# Mutations in a minibinder against a bacterial prolyl 4-hydroxylase domain protein

The target was a bacterial prolyl 4-hydroxylase alpha subunit Fe(2+) 2OG dioxygenase domain-containing protein.

Target sequence: MGGGVELNPEPETEGNAVARSFPACLKASDHVTQPFDHWLLTNALPEGFCEAITCLPFAPPKDSVFNGKRETNNSTRIYFTPENQAKFVVCRRVVEGFKDARVKQAIEDETGTDLSGTRLRIEYCQDTSGFWLEPHTDIPVKKFTMLVYLSDNPNLAMAGTDIHEGPPEFKYVGSAPYGKNLGVIFIPGKKSWHGVGHHSFKGVRKSIIINFVTADWRDSWELA

Starting binder, the first baseline: GMTAREMAEKVLAELEADPEGDKNPQRRARRLLRKVRNGVYPNGDSEVDPSDFIFEDDDDSEDANLEADPKVDAELIRALRELLAQQ

Co-folded model of the target and the binder:
Amino acid sequence: MGGGVELNPEPETEGNAVARSFPACLKASDHVTQPFDHWLLTNALPEGFCEAITCLPFAPPKDSVFNGKRETNNSTRIYFTPENQAKFVVCRRVVEGFKDARVKQAIEDETGTDLSGTRLRIEYCQDTSGFWLEPHTDIPVKKFTMLVYLSDNPNLAMAGTDIHEGPPEFKYVGSAPYGKNLGVIFIPGKKSWHGVGHHSFKGVRKSIIINFVTADWRDSWELA
Amino acid sequence: GMTAREMAEKVLAELEADPEGDKNPQRRARRLLRKVRNGVYPNGDSEVDPSDFIFEDDDDSEDANLEADPKVDAELIRALRELLAQQ
């Protein structure tokens, strides 16, 4: 089992499959405005992409400790760096898709966020049993956040991103549905409280996180 | 210059010497492990810029909100020991 699953060649006359499909995906999404704007996605990536990502040769972490802070889990993340794009075609195609002007325009039109001057950062996340994240709004340098869930394991049905009201109670309002090629978008801000509740799930919660970040992102080696 | 092996040894010693946890040894460990796992340092002889492992209190990177947690220290110590054993 070598590198990732082979994808169909992109037709020369049609361009990047992600760039072709994502604007329609976003337009068809379920836009929920309370307690803050978020978009629930179906078919977030083209056919075969979720499988290709989960076949990447990166083992889930062992013996992880979770204290509810996202930063404690960041040492296990794999980024869609230029090196990984060179090695794995799915990494390259997803990056090229989200760098495409059609995708950026669709995002700006739908969400109102300004992506000018931003840099793309994509991370592959493999969260093991016991994973949880307290409600948080993300760090201010993130101008766009999208998650794509990569597996259809029924033991992960509760593992979607939880949506919360803000302080003081951080009231749970609902969760993004978890399933293969489902996703959620939000624009990080003062109201965008979200997390992952305590779950004793079996298997690995696999996702990618797609961010557009400010140009002063310190860890430039992570960027696409 | 400092090598990735030397940085890993330094950070491991810092974590072992501070069981109640200054956040900065944890931040250094996480950054080193991320860079190793993502191929930035392909082996222990790789050159490391030590300034990449300096943190300010107002740092807005994903390491900025890290709080010391003794259970997290144990995980990082295990990960660094495993890394060094492979060298």

All structures were computer models, and the effects on binding were predicted from them rather than measured.

1. Following K35L in helix 2, the binder was predicted to bind more weakly, so the baseline stayed unchanged. Leucine rested against target W221, as lysine had, but binder R31 and D52 lost contacts with target R218. A more hydrophobic neighbour for the tryptophan apparently did not make up for these losses.

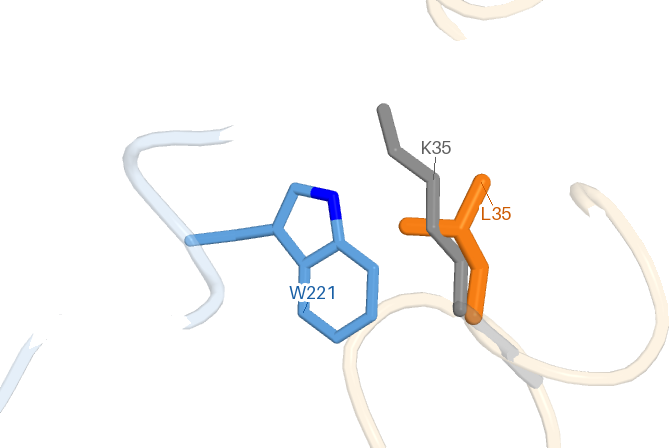
K35L beside target W221, with the old side chain in gray, the new one in orange and the target residue in blue. Here and below, any dashes link polar atoms that lie close in one sampled model; only those that persist from model to model count as bonds in the text.

2. Under L33F, also in helix 2, predicted binding was worse. Leucine had only grazed target S75, whereas phenylalanine packed against it. Binder R37 moved its hydrogen bonding from the backbone of target S75 to that of A59 and T76, while binder E75 lost packing against target S64 and a hydrogen bond to V65. The larger ring may have shifted the binder's seating.

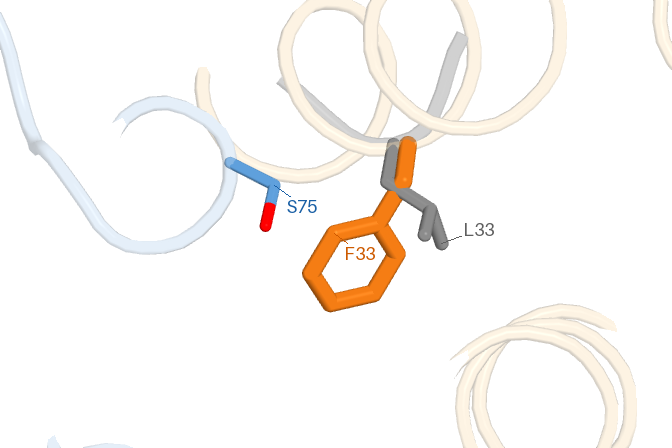
L33F beside target S75.

3. Together, R31Y in helix 2 and A79R in helix 3 made the binder bind better in the prediction, and this variant became the baseline. Binder R31 had formed a salt bridge with target D219 but lay near the positive R218. Tyrosine removed that charge and both packed against and hydrogen-bonded to target D219 and W221. Binder A79 had lacked a steady contact, whereas arginine hydrogen-bonded to the side chain and backbone of target S75. Either mutation, or both, could explain the gain.

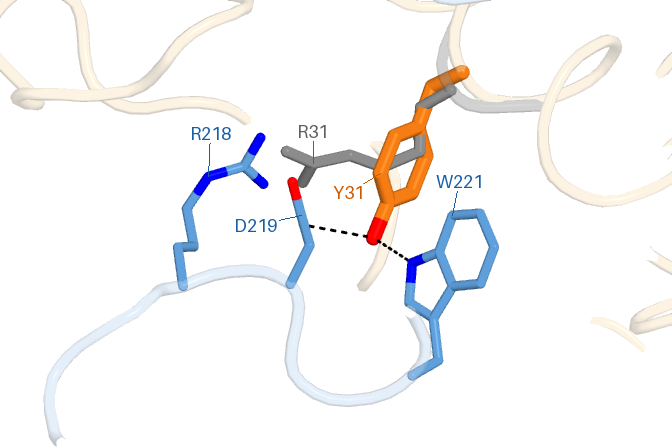
R31Y with target R218, D219 and W221.

4. Following E75Q in helix 3, the binder was expected to bind far more weakly than the new baseline. Glutamate had lain against target loop residues S64 and V65 and hydrogen-bonded to the V65 backbone. The variant could not be placed reliably, so its contacts were unknown. Because glutamine is similar in size but neutral, the charge may have mattered.

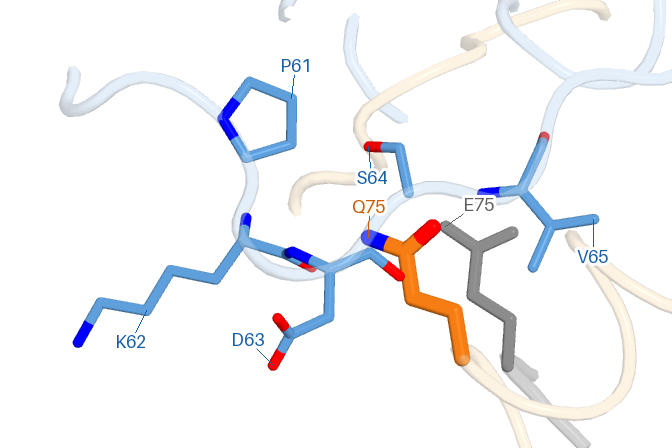
E75Q laid onto the baseline pose, with target residues P61 to V65.

5. Under D60W, in the binder's long loop, computed binding was far worse. Aspartate had packed against target P140, and the variant yielded no dependable binding arrangement. A bulky indole may have been hard to accommodate where a short polar side chain had sat.

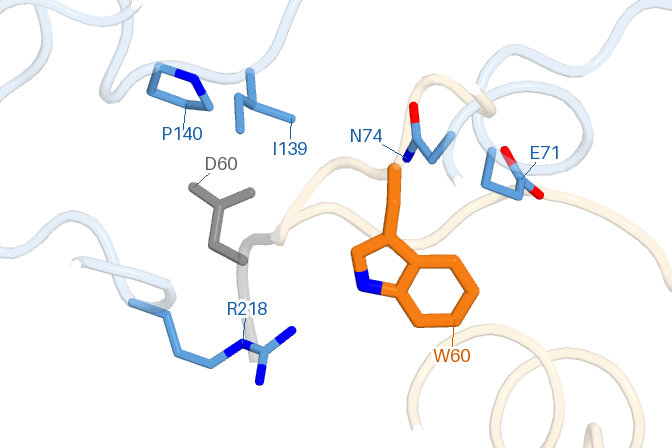
D60W laid onto the baseline pose, with target E71, N74, I139, P140 and R218.

6. The loop mutation D63R made the modelled binder bind far worse. Aspartate had hydrogen-bonded to target N74, although it lay near the negative D219. Arginine formed a salt bridge with target D219 and a backbone hydrogen bond to E71, but gave up N74 and pressed against the positive R218. Binder F55, L66 and D69 also lost contacts. The mutation seemed to trade one repulsion for another while unsettling the loop.

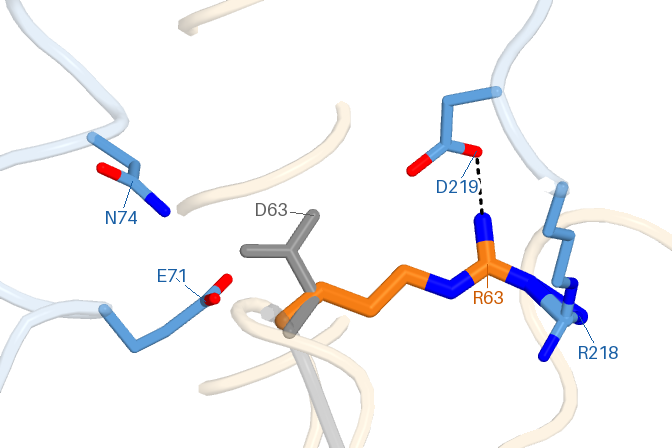
Binder D63R with target E71, N74, R218 and D219.

7. Following D60N, the binder was predicted to bind more strongly, and the mutation joined the baseline. In place of aspartate's contact with target P140, asparagine packed against V141 and D216, hydrogen-bonded to D216 and paired backbone to backbone with R218. Binder D52 gained a salt bridge to target R218, and binder S61 engaged target R218 and D219. Binder E62 lost its contact with target I139, and binder R79 its bonds to target S75. A small, neutral amide probably let the loop settle beside the target's aspartates.

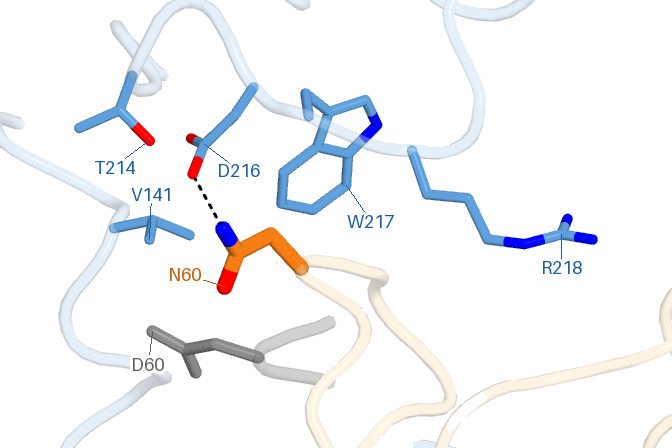
D60N with target V141, D216, W217 and R218, the previous binder laid onto the new pose.

8. Under the loop mutation D52F, predicted binding was far worse. Aspartate had held target R218 through a backbone hydrogen bond and a salt bridge. Phenylalanine cannot supply that charge pairing, a plausible cause, although the variant's placement was too uncertain to confirm it.

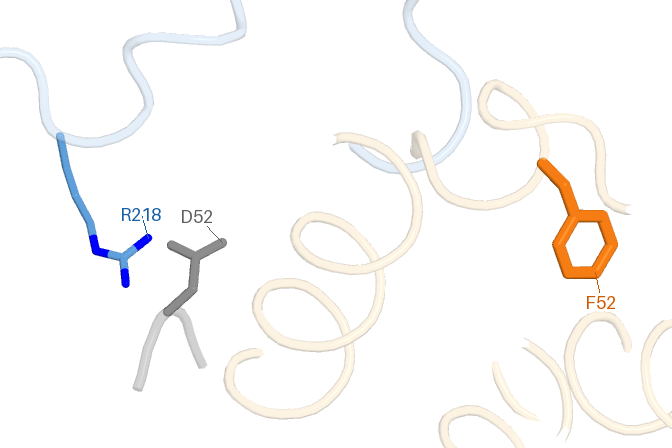
D52F laid onto the baseline pose, with target R218.

9. N38T in helix 2 and R78Y in helix 3 together made computed binding far worse. Binder N38 had hydrogen-bonded to the backbone of target R77 and Y79 and packed against I78, Y79 and W221; the shorter threonine scarcely reached them. Binder R78 had bonded to the backbone of target D63, whereas tyrosine found no lasting partner. Bonds to target R218 and D219 disappeared elsewhere too. The effects of the two mutations could not be separated.

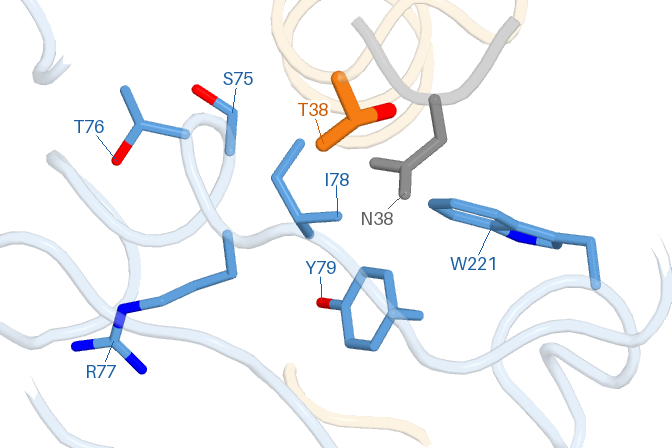
N38T with target residues S75 to Y79 and W221.

10. Following F53S in the loop and R79S in helix 3, the binder was expected to bind much more weakly. Phenylalanine had only brushed target R218, and its replacement gained a hydrogen bond to target D219. Binder R79, by now bonded to target S64 and the K62 backbone, gave way to a serine with no steady contact. Binder Y31 and D52 lost their bonds to target R218. New contacts from binder E56 and D63 apparently did not compensate, and either mutation could have been responsible.

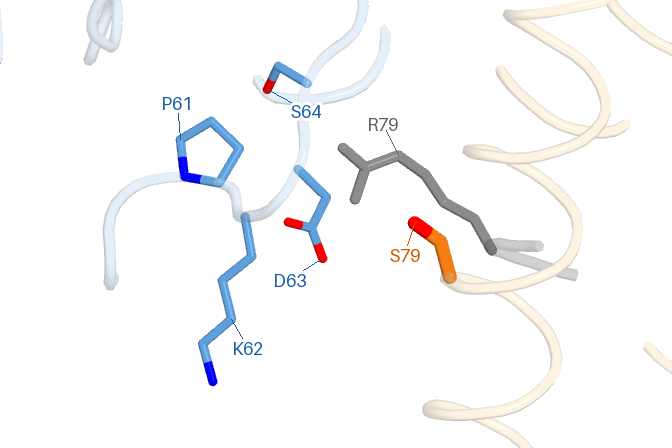
R79S with target residues P61 to S64.

11. Under F53Q, modelled binding was worse. Glutamine made no steady contact, but phenylalanine had itself hardly met the target. The clearer change was next door: binder D52 lost both its hydrogen bond and its salt bridge to target R218, which bonded to the backbone of binder S51 instead. F53 may therefore have helped shape the loop.

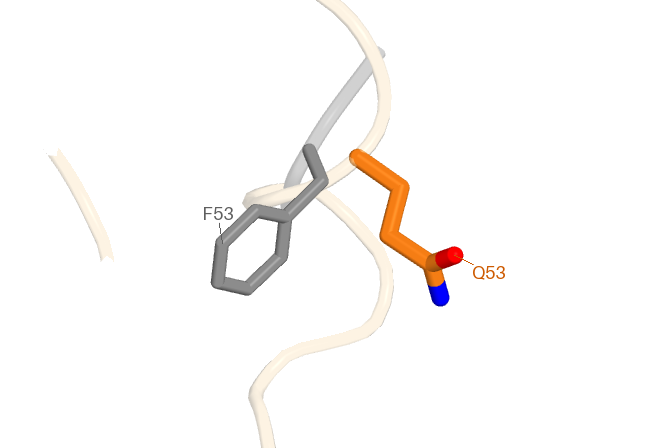
F53Q, with no target residue close enough to be drawn.

12. The paired loop mutations I54Q and F55V made the binder bind far worse in the prediction. The I54 backbone had hydrogen-bonded to target R218, and the F55 ring had lain against it; neither replacement kept a steady contact. Binder Y31 and D52 also lost their bonds to that arginine, although binder N60 gained one to the target D216 backbone. The pair probably disrupted the loop's hold on R218.

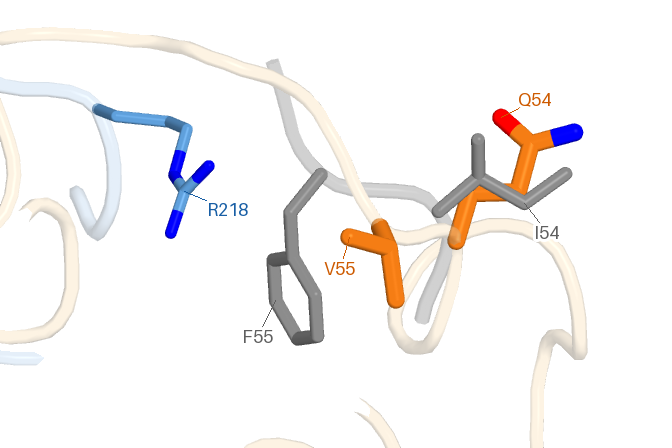
I54Q and F55V with target R218.

13. Following L33H in helix 2, the binder was predicted to bind about as strongly as before, and the baseline kept leucine. Histidine packed against target S75, which leucine had only skimmed, and hydrogen-bonded to its backbone. Binder V72 also gained contact with target V65. These added contacts brought no evident advantage.

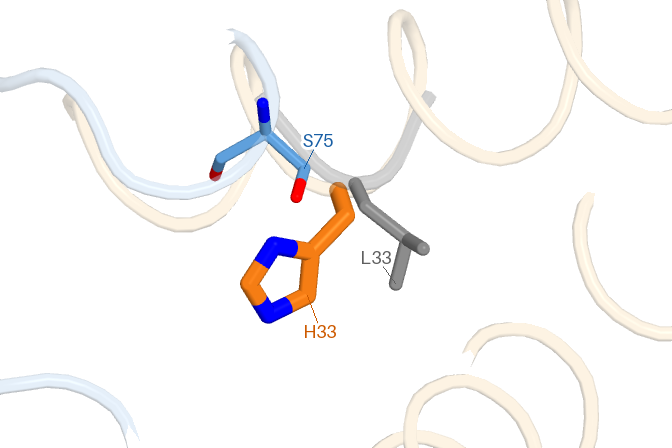
L33H beside target S75.

14. Under R37M and N38F, both in helix 2, computed binding was far worse. Binder R37 had hydrogen-bonded to the backbone of target A59 and T76, and binder N38 to that of target R77 and Y79. No trustworthy complex emerged for the variant. Neither new side chain could reproduce those bonds, a likely cause that could not be assigned to one mutation.

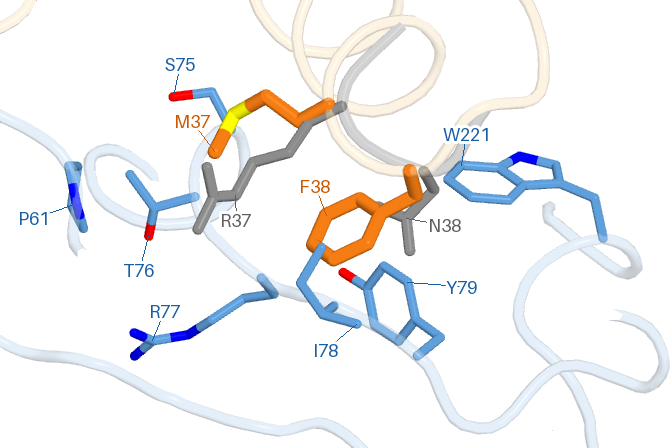
R37M and N38F laid onto the baseline pose, with target P61, S75 to Y79 and W221.

15. L33S made the modelled binder bind far worse and left its position on the target uncertain. Leucine's marginal contact with target S75 did not explain so large an effect. Serine is small and favors helices less, so it may have weakened helix 2 or its packing within the binder.

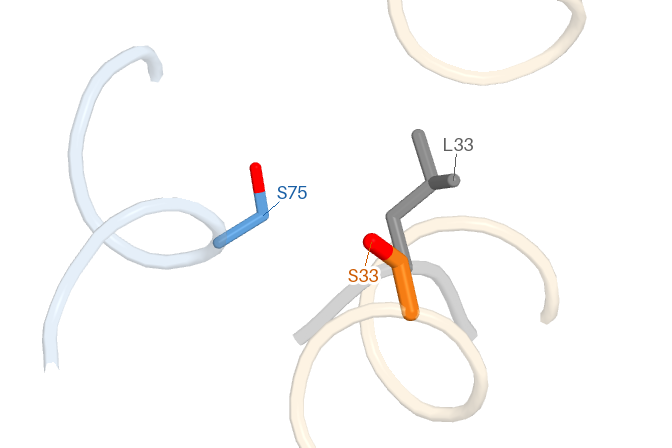
L33S laid onto the baseline pose, with target S75.

16. Following N38I in helix 2 and D52Y in the loop, the binder was predicted to bind far more weakly, and no reliable arrangement was found. Isoleucine lacked the amide that had bonded to the backbone of target R77 and Y79, and tyrosine lacked the charge that had paired with target R218. Either loss may have contributed.

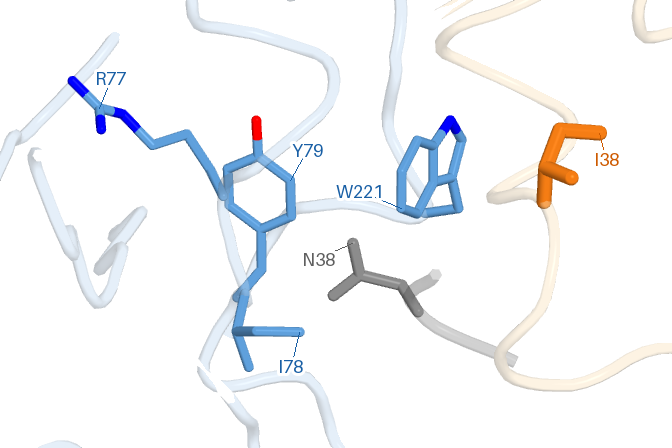
N38I laid onto the baseline pose, with target R77, I78, Y79 and W221.

The best design overall was variant 7, which carried R31Y, D60N and A79R and was predicted to bind far better than the starting binder.

Final sequence: GMTAREMAEKVLAELEADPEGDKNPQRRARYLLRKVRNGVYPNGDSEVDPSDFIFEDDDNSEDANLEADPKVDAELIRRLRELLAQQ

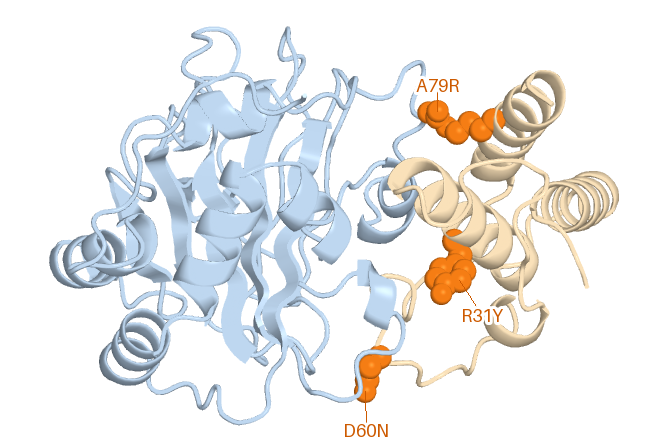
The whole final complex, with the target in pale blue, the binder in pale orange and the side chains that differ from the start as orange spheres.

The predictions favored a binder that surrounded the target segment from D216 to E222. In binder helix 2, Y31, R34, K35 and N38 packed around target W221, and binder R34 formed salt bridges with target D219 and E222. Binder R37 and N38 supplied polar side chains that bonded to the target backbone. A hydrogen-bonding aromatic at position 31 and arginine at 79 were favored, though introduced only as a pair.

In the binder loop, the preferred design held target R218 with acidic D52 and D59, the I54 backbone and the F55 ring. It had a small neutral amide at 60, phenylalanine at 53 and aspartate at 63, while binder E62 paired with target R70, R121 and K142. In helix 3, glutamate at 75 and arginines at 78 and 79 met the target loop from K62 to V65.

The predictions argued against tryptophan at binder position 60, arginine at 63, and removing the charge at 52 or 75. Position 33 accepted leucine or histidine but disfavored phenylalanine and especially serine. Every variant that replaced N38 fared far worse, although each carried a second mutation. New local contacts were often not enough when established ones were lost, particularly those around target R218.